The target was a DUF4440 domain-containing protein from Actinacidiphila.

Target sequence: MGMDQVALEAALHDAEQRLQAAVRAGDAQELDRLLDDRVIYTGPDGSTMTKEEDLGAHRSRALAVEVFDQQDLHVTVVDSTGITRVLARLEGTAGGHPFKARLRYTRTWIHADGSWRVLAAHASAVPDLG

Starting nanobody (both chains numbered sequentially): QVQLQESGGGLVQPGGSLRLSCAASGSPVSKYAMGWYRQPPGKQREWVATINSDGSTYYADSVKGRFAISRDNAKNTVYLQMNDLKPEDTAVYYCNAFNFWRRSWGQGTQVTVSS

This is the structural model for those sequences.
């Protein structure tokens, strides 16, 4: 039996929260569970990273996100496809240097085998907080 | 922008050693997390080792104790010393420079470990 629309939306909302928590914790094991093996992340500079490249950045502390402060979240589910759109403020270190950024993320998720996994993600920089 | 050129790959017998170099231009390597990744035949590119700007180093479990990453800021170059090489280390090795806003890759250098 499949999950109904409301249950799928709630599960996707939860999956997005787990992803943000895993990012804040540098929890590469949890990230590995939440990312589909085929995922491609496109960053604010237009560069792309595969799953193993993204996990590498967390495992090596090349990227350490200390603050991920969600300012807006929208969840859409169509059949087994989910989309999360998140406006967030981030702080941490990257390459050993402090950063602060405001980003708009769009993530495409698939629901399979009872769980949601990220299949694609894109981040754009948002210049103004105010 | 930082530009990266790898060198030092080649064919080596199991148990042998190679040293890879990653020469950078356009920006100091000290401004980045500098890393080595590899792409084995038929597989996705996987992380191998990182040296962060503060000098701390991290390694994938499969290479710990055998590989050593180092940096020479005066030469603007990062190295990967690979010892006790095994057939499973066969891959194209890529140098990577990472900061929050920018990710740069070199062209790759082939390492083949075969008897």
């Amino acid at each position: 039996m499949g999950m109904d629309q409301v249950a799928l939306e709630a599960a996707l909302h939860d999956a997005e929260q787990r992803l943000q928590a895993a990012v804040r914790a540098g929890d590469a094991q949890e990230l590995d569970r939440l990312l589909d093996d085929r995922v491609i992340y496109t960053g604010p500079d237009g560069s792309t990273m595969t799953k193993e490249e993204d996990l590498g950045a967390h495992r090596s502390r090349a990227l350490a996100v200390e603050v991920f402060d969600q300012q807006d979240l929208h969840v859409t589910v169509v059949d087994s496809t989910g989309i999360t759109r998140v406006l967030a403020r981030l702080e941490g270190t990257a390459g050993g240097h402090p950063f602060k950024a405001r980003l708009r993320y769009t993530r495409t998720w698939i629901h399979a085998d009872g769980s949601w996994r990220v299949l694609a993600a894109h981040a754009s920089a948002v210049p103004d907080l105010g | 922008q930082v530009q990266l050129q790898e060198s030092g790959g080649g064919l080596v017998q199991p148990g042998g050693s190679l040293r890879l170099s990653c020469a950078a231009s356009g920006s100091p390597v000290s401004k980045y997390a500098m890393g080595w990744y590899r792409q084995p035949p038929g597989k996705q590119r996987e992380w191998v080792a990182t040296i962060n700007s503060d000098g701390s180093t991290y390694y994938a479990d499969s290479v710990k104790g055998r590989f050593a990453i180092s940096r020479d800021n005066a030469k603007n170059t990062v190295y990967l010393q690979m010892n006790d090489l095994k057939p499973e280390d066969t891959a194209v090795y890529y140098c990577n420079a990472f900061n929050f806003w920018r990710r740069s890759w070199g062209q790759g250098t082939q390492v083949t470990v075969s008897s």

All structures and binding outcomes here were computed, with no affinity measurements behind them.

## Mutant 1: N52Y, S53A, W101T

In the starting template, the binder's N52 and S53 (CDR2) hydrogen-bonded to the target backbone at S60 and G95, respectively, while W101 (CDR3) lay against target P44, A101 and A125. For the three swaps together, predicted binding was far lower. No reliable complex emerged, and no single swap could be blamed.

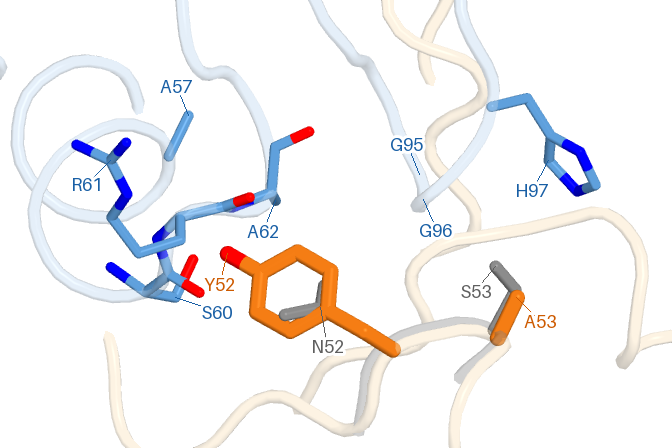
N52Y and S53A overlaid on the template's pose near target S60 and G95, with old side chains gray, new ones orange and target residues blue. In every panel, a dashed line is a polar contact in that particular model; some don't hold up in repeat predictions, and the text doesn't count them.

## Mutant 2: F98I

The binder's F98, in CDR3, rested against target A62 and L63. The F98I mutant was predicted to perform worse than the template. Isoleucine only grazed target A62 and G95, suggesting that a short, branched chain could not cover this nonpolar patch as a ring did.

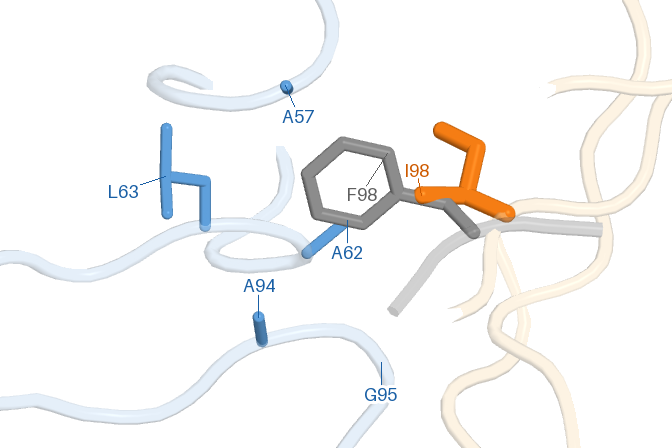
F98I beside target A62, L63 and G95.

## Mutant 3: W101F

This swap shrank the binder's ring facing target P44, A101 and A125. Compared with the template, the mutant showed essentially no change in predicted affinity. Phenylalanine kept only the A101 contact, but new CDR2 hydrogen bonds to target S60 and G95 may have compensated. The template kept W101.

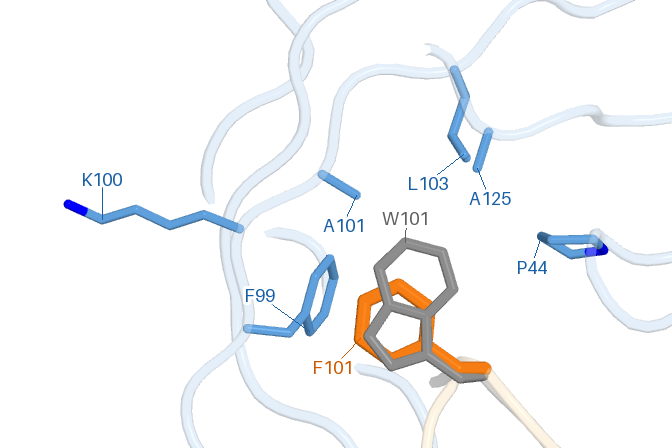
W101F near target P44, A101 and A125.

## Mutant 4: K31R

The binder's K31, in CDR1, merely brushed target H97. Under K31R, the modelled interaction was favoured, and this mutant became the template. Arginine made equally scant contact, so the gain had no clear local explanation, although binder S53 acquired a backbone-to-backbone hydrogen bond with target G95.

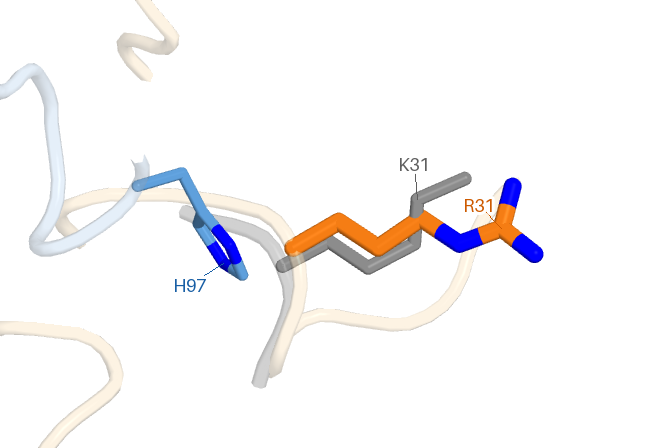
K31R beside target H97.

## Mutant 5: R103H

The binder's R103, in CDR3, leaned on target M49 and hydrogen-bonded through its backbone to target D45. For R103H, predicted binding was higher, and the swap was carried forward. Histidine stayed against M49 and hydrogen-bonded to the backbone of target E53. A compact polar ring apparently suited a site offering both kinds of contact.

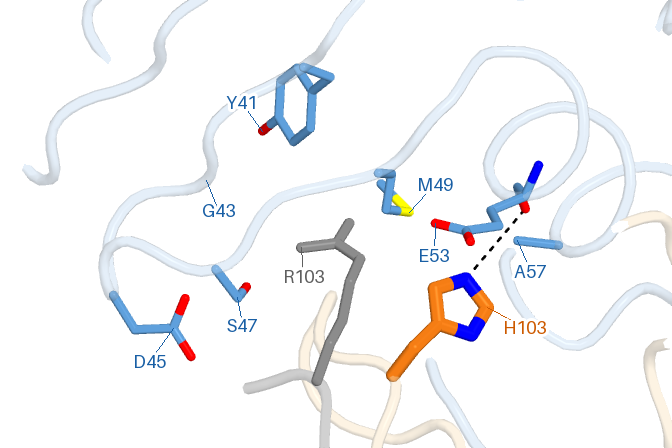
R103H among target D45, M49 and E53.

## Mutant 6: H103I

This swap replaced the binder's histidine bridging target M49 and the E53 backbone. The mutant was predicted to perform far worse than the template. Isoleucine touched both residues, but its side chain could not hydrogen-bond, so nonpolar contact alone seemed insufficient.

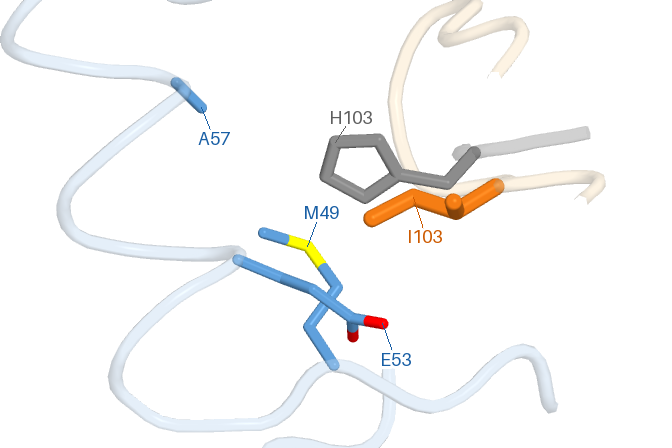
H103I near target M49 and E53.

## Mutant 7: Y32D

The binder's Y32, in CDR1, only skimmed target G95. Relative to the template, Y32D showed a loss of predicted affinity. Aspartate skimmed the same residue, leaving the loss unexplained by contacts; the ring may have supported the binder's own loops.

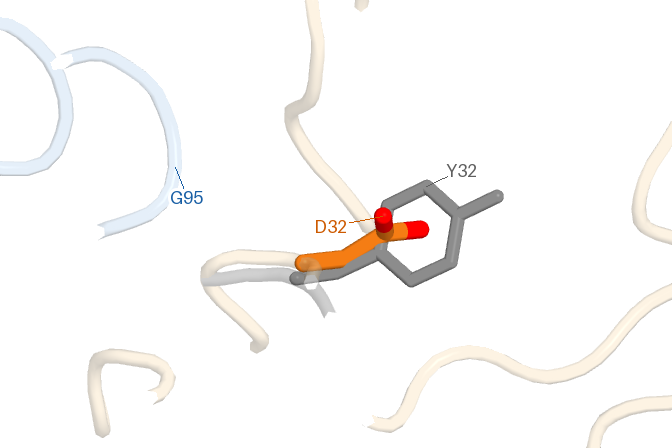
Y32D beside target G95.

## Mutant 8: R31S, S53N, F98V

In the binder, R31 now hydrogen-bonded through its backbone to target H97, S53 grazed target G95 and G96, and F98 covered target A57, A62 and L63. Under these swaps, the modelled interaction was strongly disfavoured. N53 gained a hydrogen bond to H97, but S31 and V98 made no lasting contact. Valine's retreat echoed F98I, though its share of the loss was unknown.

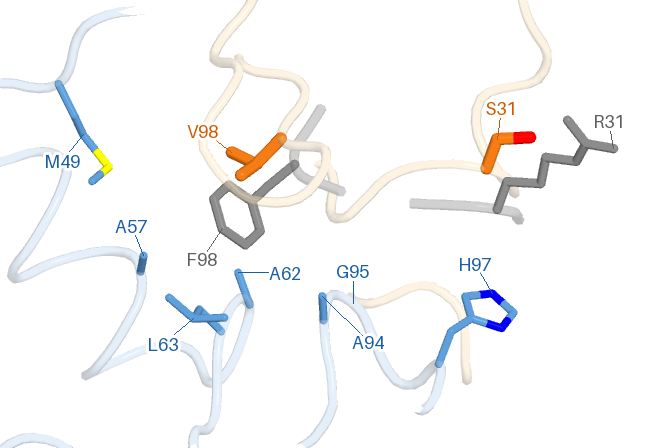
F98V and R31S near target A62, L63 and H97.

## Mutant 9: N52F

The binder's N52 hydrogen-bonded to the backbone of target S60. For N52F, predicted binding was higher, making this the template. Phenylalanine spread across target R61, A62, G95 and G96, while binder A33 gained a backbone-to-backbone hydrogen bond with G95. Covering these two loops, whose small residues leave the backbone accessible, probably outweighed the lost bond.

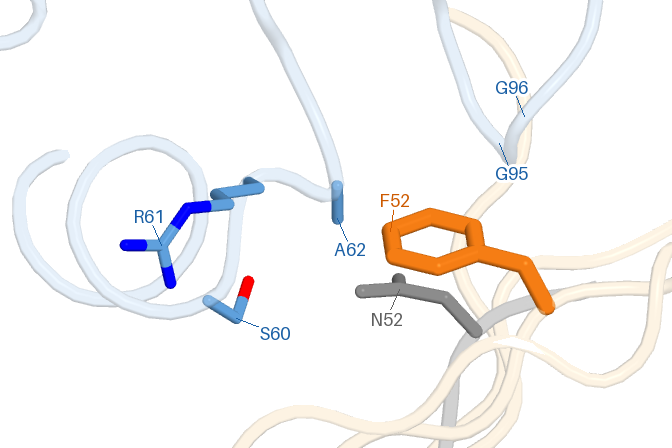
N52F among target R61, A62, G95 and G96.

## Mutant 10: T50G, S53T, Y58P

The binder's T50 and S53 lightly touched target S60 and H97, respectively, and Y58 lay against target R61. The mutant was predicted to perform far worse than the template. It had no dependable pose. Glycine and proline might have destabilized the strands flanking the CDR2 turn, but their effects were not separated.

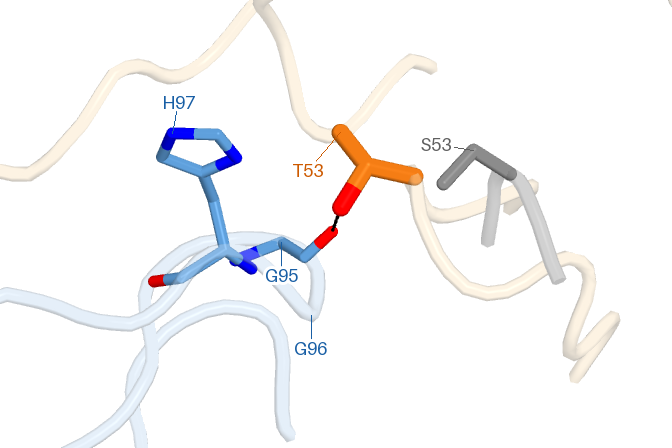
S53T near target G95, G96 and H97.

## Mutant 11: A33G, F98Y, W101F

The binder's A33 met target A62 and G95, F98 covered target A57, A62 and L63, and W101 contacted target P44, L63, F99 and L103. Compared with the template, the mutant showed a gain in predicted affinity, and all three swaps were kept.

G33 preserved the backbone bond to G95, Y98 retained its predecessor's partners, and F101 exchanged target L103 for A101. Binder N99 also gained a hydrogen bond to the backbone of target A94. The loops may have seated more closely, but no swap could be credited individually; W101F alone had been neutral in an earlier template.

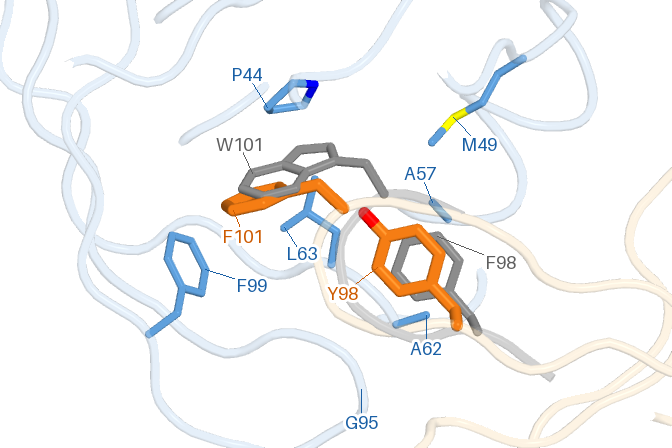
W101F and F98Y near target P44, A62, L63 and F99.

## Mutant 12: R31L

The binder's R31 now had only glancing contact with target G95 and H97. Under R31L, the modelled interaction was strongly disfavoured. No credible binding arrangement remained. Such light contacts could not explain this, although a long, positively charged residue may have suited the acidic target.

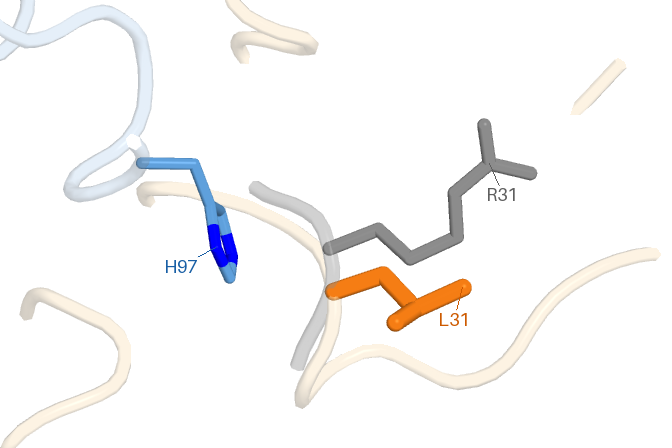
R31L overlaid on the template's pose beside target H97.

## Mutant 13: Y32Q, S53Y, F101L

The binder's Y32 and S53 sat at the fringe near target H97, while F101 nestled among target P44, L63, F99 and A101. For these swaps, predicted binding was far lower. The pose became uncertain, possibly through loss of the rings at 32 and 101 or added bulk at 53.

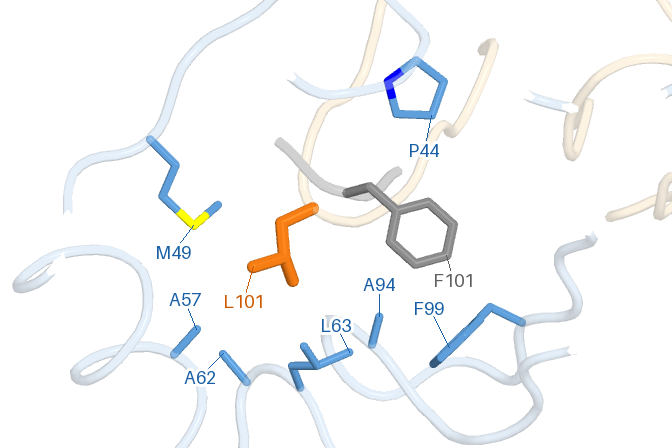
F101L near target P44, L63 and F99.

## Mutant 14: F52L

The binder's F52 spanned target R61, A62, G95 and G96. The F52L mutant was predicted to perform on par with the template, which kept phenylalanine. Leucine retained all but G96, and binder S53 gained hydrogen bonds to the target's G95–G96 backbone as G33 lost its own. Nonpolar bulk seemed to matter more than aromaticity.

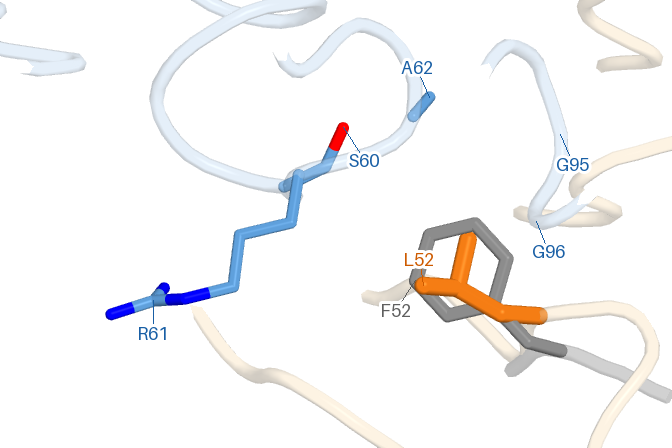
F52L among target R61, A62, G95 and G96.

## Mutant 15: G33S

The binder's G33 formed a backbone-to-backbone hydrogen bond with target G95. Relative to the template, G33S showed a large loss of predicted affinity. The complex could not be modelled reliably. Since alanine had made the same bond earlier, serine's hydroxyl may have been too bulky or polar for this close approach.

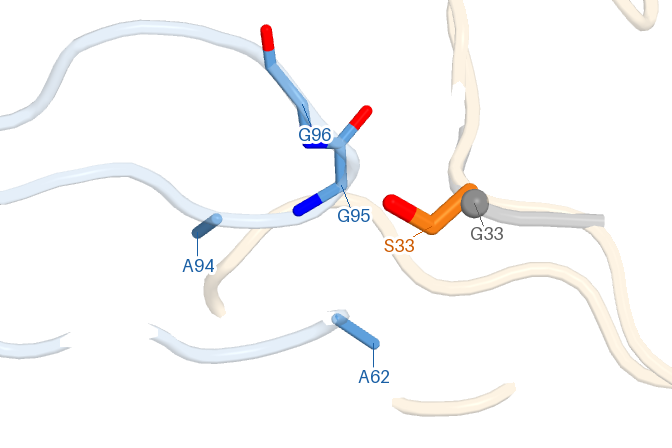
G33S overlaid on the template's pose near target A62 and G95.

## Mutant 16: R31H, Y58L, H103Y

The binder's R31 brushed target G95 and H97, Y58 rested against target R61, and H103 bridged target M49 and E53. Under these swaps, the modelled interaction was strongly disfavoured. No trustworthy pose emerged. Positions 31 and 103 had each proved sensitive alone, but the cause here was unresolved.

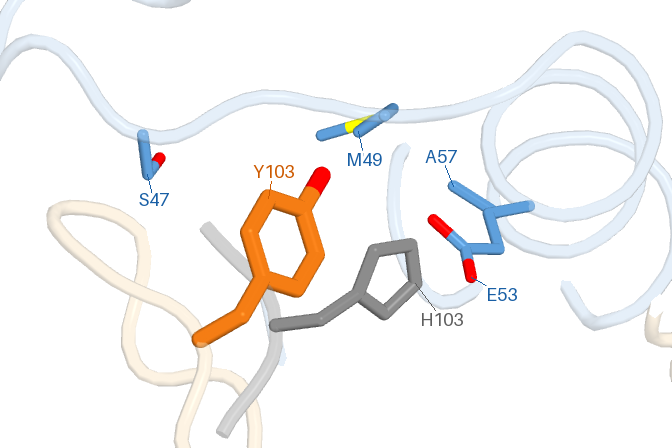
H103Y overlaid on the template's pose near target M49 and E53.

## What the predictions favoured

Mutant 11 was the best overall, carrying K31R, A33G, N52F, F98Y, W101F and R103H. It had a confidently modelled interface and far better predicted binding than the start.

Final sequence: QVQLQESGGGLVQPGGSLRLSCAASGSPVSRYGMGWYRQPPGKQREWVATIFSDGSTYYADSVKGRFAISRDNAKNTVYLQMNDLKPEDTAVYYCNAYNFFRHSWGQGTQVTVSS

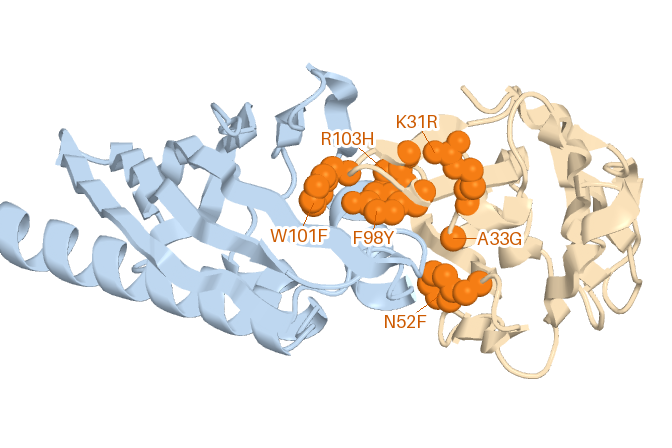
The final complex, with the target pale blue, the binder pale orange and side chains differing from the start as orange spheres.

The predictions favoured aromatic rings at binder positions 98 and 101, against the target's nonpolar surface around L63, and phenylalanine or leucine at 52, across the target's A62 and G95 loops. They preferred histidine at binder 103, combining contact with target M49 and a hydrogen bond to E53. Glycine or alanine at binder 33 allowed backbone pairing with target G95, while R31 and Y32 mattered despite sparse contact.

The binder's R45 and R102 formed salt bridges with target E53 and D45, and its Y37, W47 and W105 lined the target helix spanning E53 to S60, though none was varied. The predictions argued against isoleucine at binder 98 or 103, leucine at 31, aspartate at 32 and serine at 33.